# Substitutions in a minibinder against a bacterial metallopeptidase family protein

The target was a metallopeptidase family protein from Bacteria.

Target sequence: MTRERFTKLVEEALREIPRRFRDEMKNVAVIVEDEPPAHILAEMEIEPPDSLFGLYQGTPLPERSWGYGNTLPDRISIYQGPIEDACEDDEEIRDCVAETVIHEFGHYFGMDEDQIEEIEEKYWRGESLDEI

Starting binder sequence: LNRRFEEIISQAYLKHLRRAVRRLRKEDLSEEEAEELAEEKADEFMEEVEESASVMKKNGLSEKELNEFRNMAKEKKIRFLEFFKELYELKKAQ

Backbone model:
Amino acid sequence: MTRERFTKLVEEALREIPRRFRDEMKNVAVIVEDEPPAHILAEMEIEPPDSLFGLYQGTPLPERSWGYGNTLPDRISIYQGPIEDACEDDEEIRDCVAETVIHEFGHYFGMDEDQIEEIEEKYWRGESLDEI
Amino acid sequence: LNRRFEEIISQAYLKHLRRAVRRLRKEDLSEEEAEELAEEKADEFMEEVEESASVMKKNGLSEKELNEFRNMAKEKKIRFLEFFKELYELKKAQ
């Protein structure tokens, strides 16, 4: 699909994430890109056909010290190519984007994979994420 | 090293979960049909994991590391089957 249409799906997904995550949007740049950079895949030792749907880059909140000052905004990248390749239609793309956003904001909050899984399962049960 | 395993497994897990849930929502499945669907999607998840493991092996990952990757995926498979059953029971209670 077009970048414009994909970006709208990302914006819709951002409205479904936990309210606490949305409140941090002013501190985190969410950016749509075509593909993960080759150097990132190399650093993570991810080889084709595997890829990344998203990436959080920054210092997680729990790891910030008392001396942590104003720095450049943390960044969450959402990769359109890999997501579209993994999905069969726009409805699946929307859910995949939502899952990716939840996962990467989980990293921003310093959550482990079990904590992130709990949020993802609430999403799939249709539960409100606003009280997380 | 574990970060890449977690990402690859999570992405594959959620792909097959999404497809299982979409079918559960669109069809009025019997308990037997839901169990068959869950097993089918769990098998497809593990096949995708084995494809990734094959590439990692070709690129020099040790057998010990490959077994760690596979074990992480097997744990997710167990959770997949448990969680899908929970979703089925939730739907039937409606």
């Amino acid at each position: 699909m077009t970048r414009e249409r994909f970006t709208k799906l990302v914006e819709e997904a951002l409205r479904e994430i936990p309210r606490r995550f949305r409140d941090e949007m002013k501190n985190v740049a969410v950016i749509v890109e075509d593909e993960p950079p080759a150097h990132i895949l190399a650093e993570m030792e991810i080889e084709p056909p595997d890829s990344l749907f998203g990436l959080y880059q920054g210092t997680p909140l729990p790891e910030r010290s008392w001396g942590y000052g104003n720095t450049l905004p943390d960044r969450i990248s959402i990769y359109q190519g890999p997501i579209e390749d993994a999905c069969e239609d726009d409805e699946e793309i929307r859910d995949c984007v939502a899952e990716t956003v939840i996962h990467e904001f989980g990293h921003y909050f310093g959550m482990d994979e079990d904590q992130i899984e709990e949020i993802e399962e609430k999403y799939w049960r249709g539960e409100s994420l606003d009280e997380i | 090293l574990n970060r890449r395993f977690e990402e690859i497994i999570s992405q594959a897990y959620l792909k097959h979960l999404r497809r299982a849930v979409r079918r559960l929502r669109k069809e009025d499945l019997s308990e037997e049909e839901a169990e068959e669907l869950a097993e089918e999607k769990a098998d497809e998840f593990m096949e995708e994991v084995e494809e990734s493991a094959s590439v990692m092996k070709k690129n020099g990952l040790s057998e010990k590391e490959l077994n760690e990757f596979r074990n992480m995926a097997k744990e997710k498979k167990i959770r997949f089957l448990e969680f899908f059953k929970e979703l089925y029971e939730l739907k039937k209670a409606q």

All structures and outcomes described here were predicted by computation, and none was measured experimentally.

## The target's acidic loop and the Trp124 patch

Design 1 changed binder Ile8 to His and Ser52 to His, and predicted affinity fell relative to the starting sequence, which remained the working design. Ile8 in helix 1 had rested against target Asp50, and Ser52 in helix 2 had hydrogen bonded to it. His8 instead bonded to the backbone of target Met44, while His52 only grazed Asp50. The weaker hold on this loop aspartate may explain the decline, although neither substitution was tested alone.

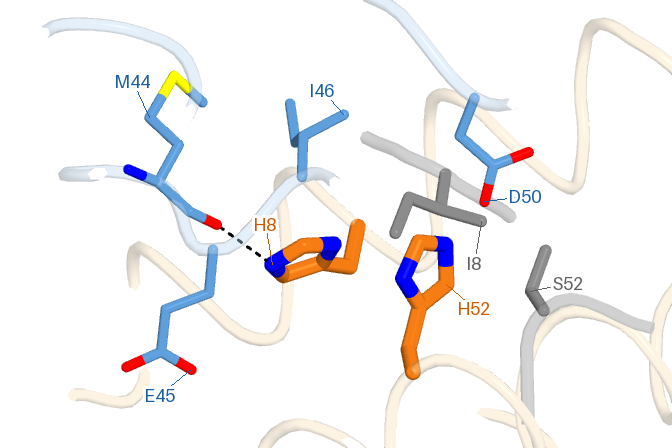
Ile8 to His and Ser52 to His near target Met44, Glu45, Ile46 and Asp50, with old side chains in gray, new ones in orange and target residues in blue. Here and below, any dashes link polar atoms that lie close in one sampled model; the text goes by what most predictions agree on, which may be fewer bonds.

Design 2 combined Arg25 to Lys with Phe83 to Leu and was predicted to bind worse than the working design. In binder helix 1, Lys25 lost the hydrogen bond that arginine had made to the backbone of target Trp124. In helix 3, Leu83 still met target Glu121 and Trp124 but no longer reached Arg125. Both substitutions thinned the coverage of this patch, so either could have been responsible.

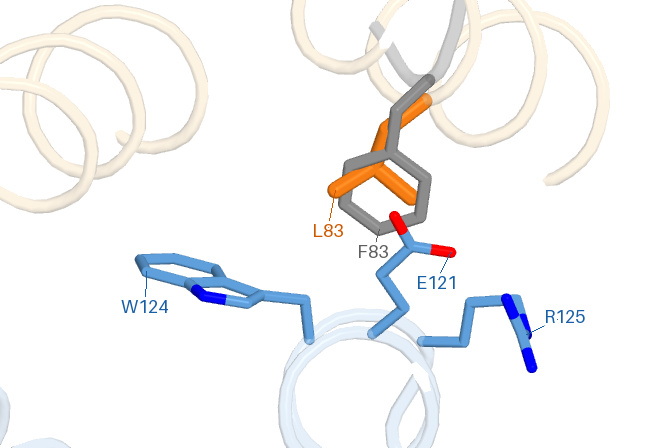
Phe83 to Leu beside target Glu121, Trp124 and Arg125.

With Arg3 to Tyr, in design 3, the binder was expected to bind about as before, and the substitution was not kept. At the start of helix 1, arginine had contacted only target Met44. Tyrosine also reached target Leu55 and His107 and hydrogen bonded to Glu104. These gains may have been offset elsewhere, since binder Arg4 lost its hydrogen bond to the target's Glu45 backbone and binder Arg22 its salt bridge with target Glu91.

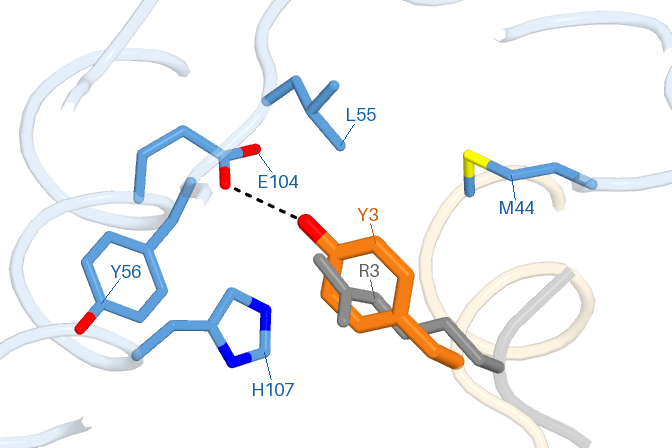
Arg3 to Tyr among target Met44, Leu55, Tyr56, Glu104 and His107.

In design 4, Arg19 to Gln together with Phe83 to Tyr was predicted to weaken binding greatly. Binder Arg19, in helix 1, had formed salt bridges with target Glu88 and Glu92 and a hydrogen bond to the Ala86 backbone. Neutral glutamine merely brushed Glu92. Binder Tyr83 gained a hydrogen bond to the backbone of target Glu121 but lost contact with Trp124. Removing a positive charge from an acidic cluster was a plausible cause, though its effect could not be separated from that of the tyrosine.

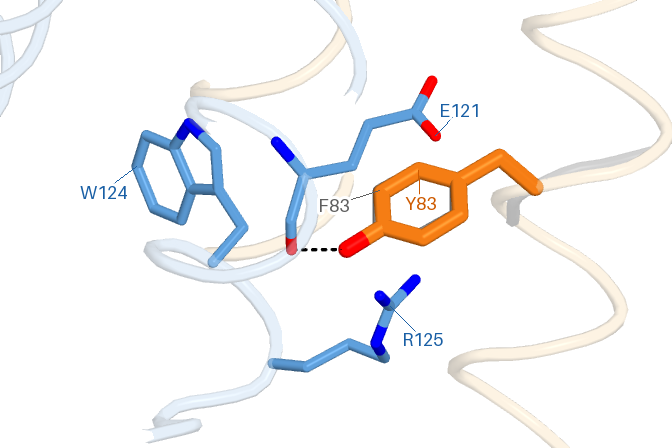
Phe83 to Tyr beside target Glu121, Trp124 and Arg125.

Asn59 to Tyr, in design 5, was computed to be unfavorable. The larger side chain in binder helix 2 lay against target Glu47, which asparagine had hardly reached. Meanwhile, binder Leu14 and Arg18 lost contact with target Glu120 and Glu99, respectively. These changes offered no clear explanation for the result.

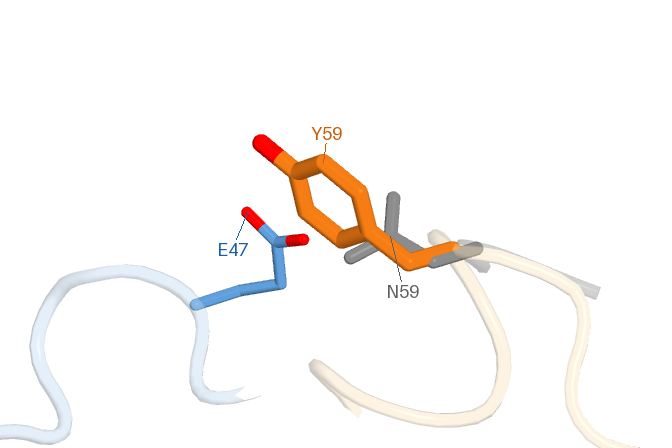
Asn59 to Tyr next to target Glu47.

Design 6 introduced Arg4 to Asp, and modelled affinity worsened. Binder Arg4, early in helix 1, had lain along target Met44, Glu45 and Ile46, engaging Glu45 through both a salt bridge and a backbone hydrogen bond. Aspartate kept only a marginal contact with Met44, and binder Ile8 came away from target Asp50. A negative charge was probably ill suited to a loop already rich in carboxylates.

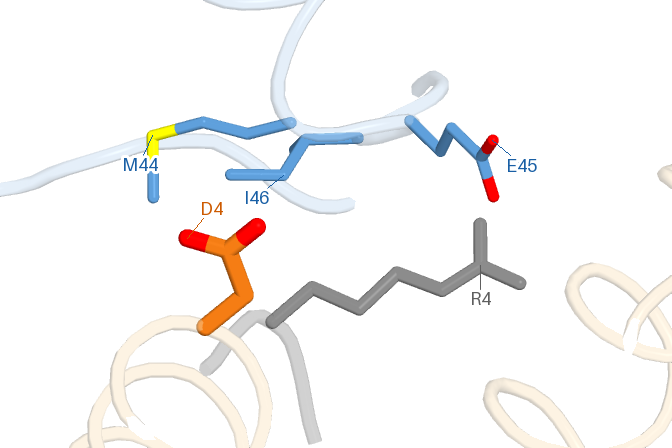
Arg4 to Asp beside target Met44, Glu45 and Ile46.

## Helix 1 and the neighboring Ser52 site

For design 7, carrying Arg3 to Glu and Lys15 to Ile, predicted affinity dropped below that of the working design, still the starting sequence. Binder Glu3 lost the contact with target Met44. Binder Ile15 settled against target Phe53 and Ala86, whereas lysine had only skimmed Ala86 and Glu92. Together the substitutions removed two positive charges and added a negative one opposite an acidic target, which may have outweighed the new hydrophobic contact.

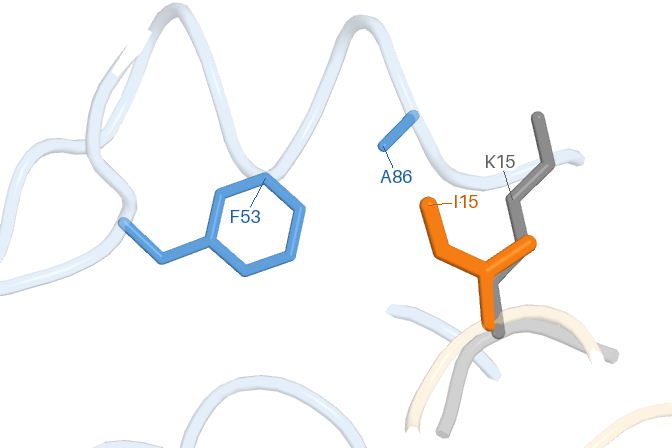
Lys15 to Ile beside target Phe53 and Ala86.

Design 8, with Arg3 to Ala, was predicted to bind about as well as the working design and was not adopted. Alanine gave up the contact with target Met44 and made no other lasting one. Since both tyrosine and alanine were tolerated, binder position 3 appeared to contribute little, and loss of its Met44 contact was unlikely to account for design 7.

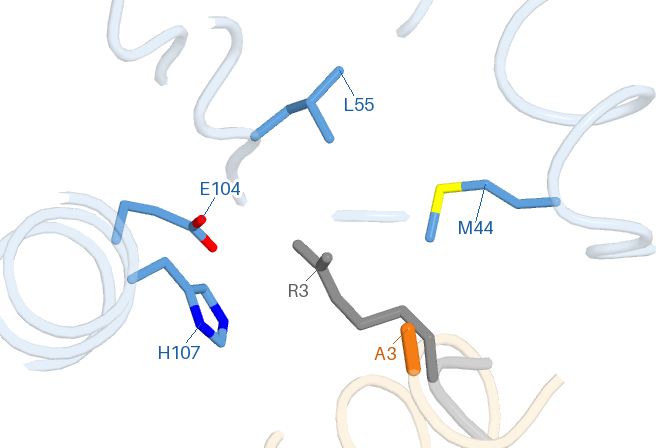
Arg3 to Ala near target Met44, Leu55, Glu104 and His107.

With Ser52 to Asp, design 9 was expected to bind less avidly. The binder's hydrogen bond to target Asp50 gave way to two carboxylates in close proximity, and binder Glu7 and Ile8 separated from target Leu52 and Asp50, respectively. Repulsion probably disturbed the fit against this loop, where a small neutral hydroxyl had been accommodated.

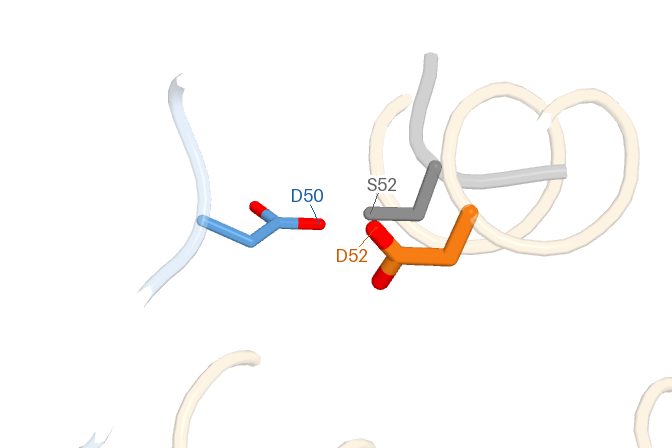
Ser52 to Asp opposite target Asp50.

In design 10, Lys26 to Arg left predicted binding essentially unchanged and was not carried forward. Neither side chain, late in binder helix 1, engaged the target consistently in these models, and the exchange preserved the positive charge.

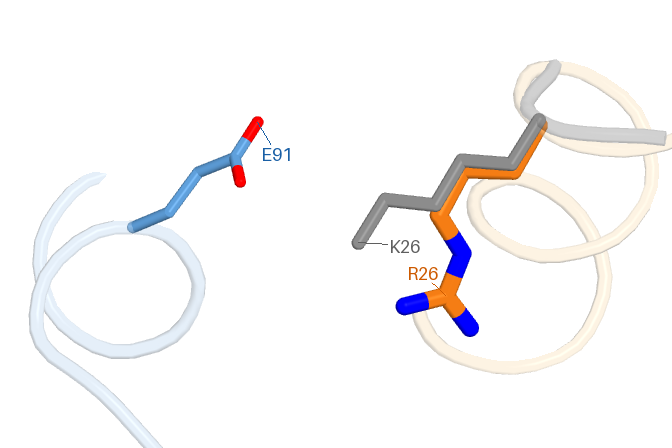
Lys26 to Arg near target Glu91.

## The central surface around target Phe53, Glu99 and Glu104

Glu7 to Lys, in design 11, was computed to be favorable, and this became the working design. Binder Glu7, in helix 1, had hydrogen bonded to target His107 but sat close to the similarly charged Glu104. Lysine gave up the His107 bond, formed a salt bridge with Glu104 and bonded to the backbone of target Gly54, while staying against Leu52. Binder Glu6 also gained a hydrogen bond to target His103. Turning a repulsion into an attraction was the likeliest source of the gain.

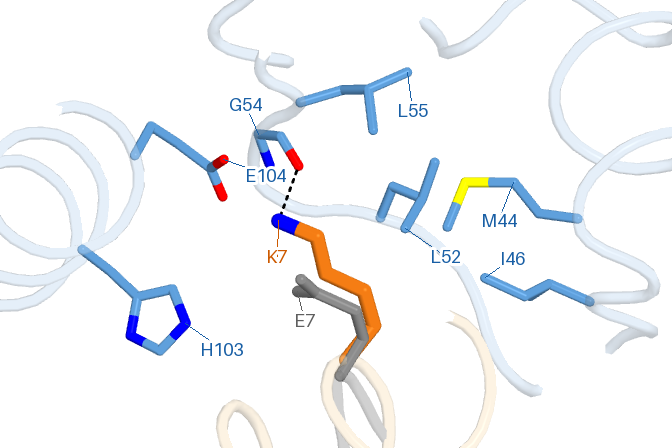
Glu7 to Lys among target Met44, Leu52, Gly54, His103 and Glu104.

Design 12 added Glu6 to Asp, and modelled affinity was roughly maintained, so Glu6 stayed. The shorter binder side chain kept the hydrogen bond to target His103 and remained against the negatively charged Glu113. Shortening it apparently neither broke the useful interaction nor relieved the repulsion.

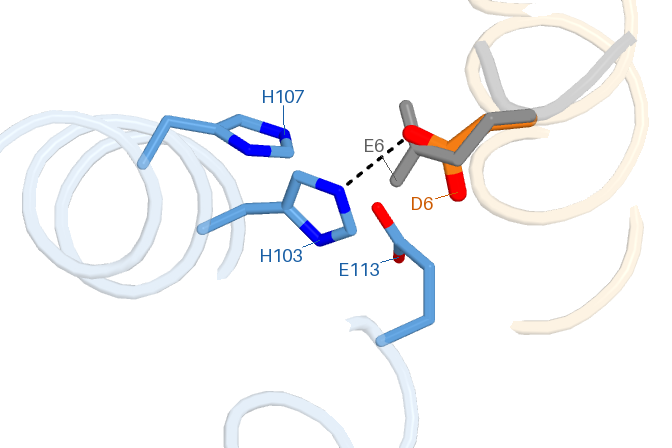
Glu6 to Asp near target His103, His107 and Glu113.

For design 13, with Gln11 to Tyr and Ser52 to Arg, predicted affinity declined relative to the working design. Binder Gln11, in helix 1, had hydrogen bonded to the backbones of target Ser51 and Phe53. Tyrosine still lay against Leu52 and Phe53 but kept only the Phe53 bond, and binder Lys7 lost its bond to target Gly54. Binder Arg52 formed a salt bridge with target Asp50, yet the pair was still disfavored. The lost backbone bonds or the added bulk at either site may have been responsible.

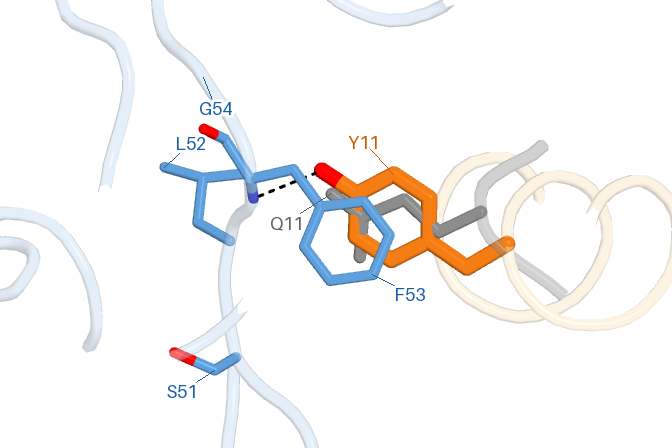
Gln11 to Tyr beside target Ser51, Leu52, Phe53 and Gly54.

Design 14, with Leu14 to Gly, was predicted to bind better and became the working design, retaining Lys7. Leucine in binder helix 1 had pressed against target Glu99 and Glu120, whereas glycine scarcely reached Glu99. Binder Arg18 also lost its salt bridge with target Glu92. The contacts did not explain the improvement, particularly as glycine usually destabilizes helices. One possibility was that a bulky nonpolar group had been poorly placed between carboxylates.

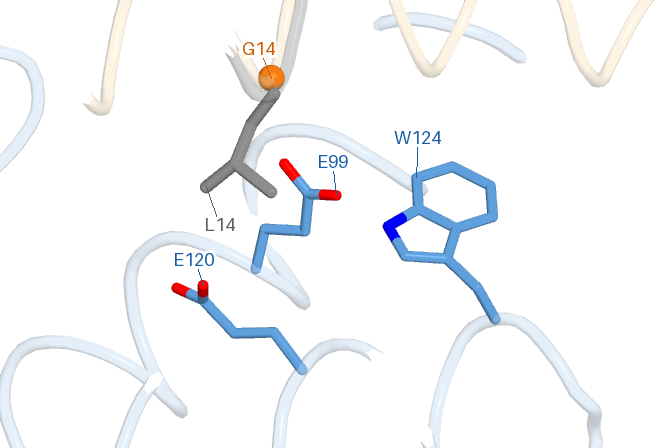
Leu14 to Gly near target Glu99, Glu120 and Trp124.

## The flanks at target Met44 to Glu47 and Trp124 to Arg125

With Met56 to Val, design 15 was expected to bind less tightly than the working design. Methionine in binder helix 2 had only a faint contact with target Glu47, and valine had none that persisted. So small a change hardly explained the result, although a beta-branched residue may have suited the helix less well.

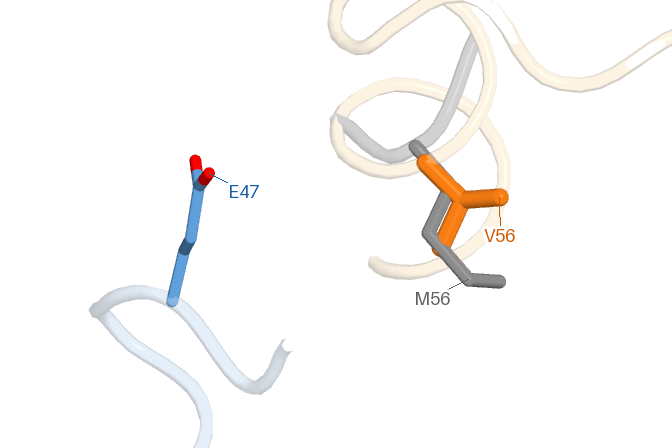
Met56 to Val near target Glu47.

In design 16, Leu87 to Val weakened predicted binding. Leucine in binder helix 3 had lain against target Arg125, which the shorter valine no longer reached. Binder Leu17, Val21 and Arg25 also stopped resting against target Trp124, suggesting that the reach of Leu87 helped seat this whole edge of the interface.

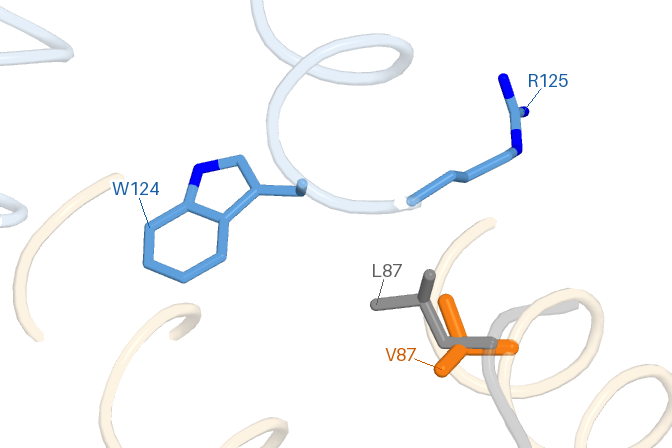
Leu87 to Val beside target Trp124 and Arg125.

Arg4 to Gly with Val21 to Ile, in design 17, was computed to be favorable, and both entered the working design. Binder Gly4 gave up the salt bridge and hydrogen bond with target Glu45 and only lightly met Met44 and Ile46, while binder Lys7 gained contact with Met44. Binder Ile21 kept valine's contact with target Trp124, although binder Leu17 and Arg25 no longer lay against it. Glycine may have let the loop approach more closely, or isoleucine may have covered the indole better, but neither was tested alone. The Glu45 salt bridge was evidently dispensable here, suggesting that design 6 had suffered from the aspartate itself.

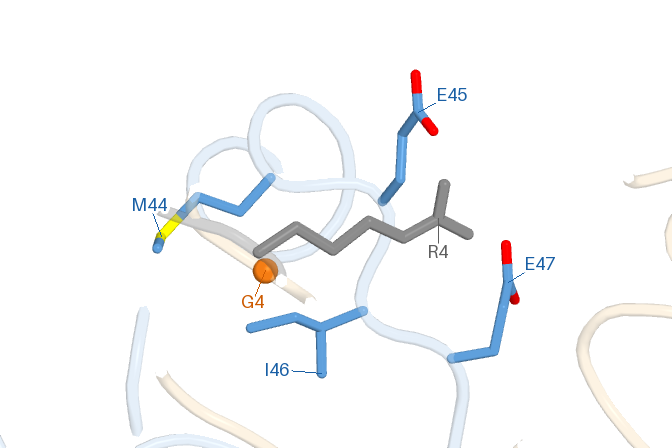
Arg4 to Gly beside target Met44, Glu45, Ile46 and Glu47.

Design 18 introduced Asn2 to Thr, and modelled affinity held about level, so Asn2 was retained. In the binder's N-terminal loop, asparagine had grazed target Met44 and Glu45, and threonine grazed only Met44. Binder Gly4 gained a hydrogen bond between its backbone and that of Met44, while binder Arg3 and Lys7 lost contact with that residue, changes that may have canceled out.

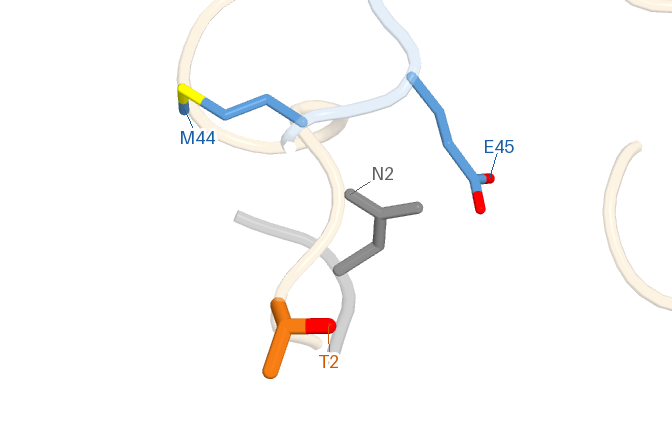
Asn2 to Thr near target Met44 and Glu45.

## The assembled interface

Design 17 was the best overall, carrying Arg4 to Gly, Glu7 to Lys, Leu14 to Gly and Val21 to Ile. It was predicted to bind far better than the starting sequence, and its interface was modelled with confidence.

Final binder sequence: LNRGFEKIISQAYGKHLRRAIRRLRKEDLSEEEAEELAEEKADEFMEEVEESASVMKKNGLSEKELNEFRNMAKEKKIRFLEFFKELYELKKAQ

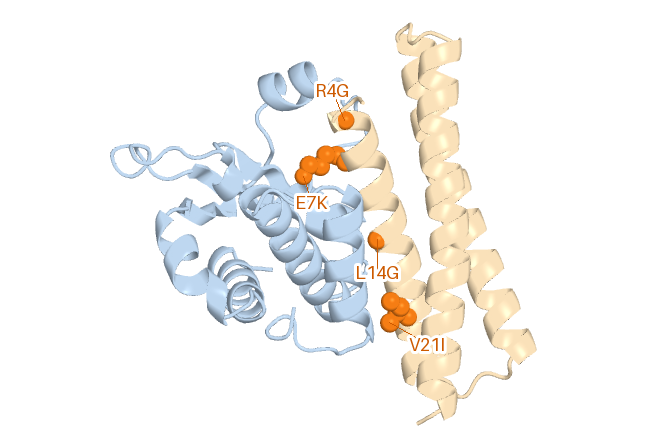
The final complex, with the target in pale blue, the binder in pale orange and side chains that differ from the start as orange spheres.

The predictions favored positive side chains placed against particular target carboxylates. The clearest case was binder Lys7 opposite target Glu104. In the final model, binder Arg18 also paired with target Glu99, Arg19 with Glu88 and Glu92, Arg22 with Asp89 and Glu91, and Lys26 with Glu91. From helix 3, binder Lys76 and Arg79 met target Glu117 and Glu121. Most of these pairs were not tested individually.

At the target's Asp50 to Phe53 loop, the favored designs kept Ile8, a hydrogen-bonding Gln11 and a small, neutral Ser52. Around target Trp124 and Arg125, they offered hydrophobic side chains with sufficient reach, namely Ile21, Phe83, Leu87 and Leu90, with Arg25 bonding to the Trp124 backbone. Glycine was preferred to leucine at binder position 14 and was present at position 4 in the best design, while positions 2, 3, 6 and 26 tolerated some variation.

The predictions disfavored aspartate at binder positions 4 and 52, tyrosine at 59, and valine at 56 and 87. They also argued for keeping Arg19 and Phe83, although these were replaced only in combination with other substitutions. Overall, they favored matching the target's charge and preserving its backbone hydrogen bonds near Phe53 over simply adding contacts.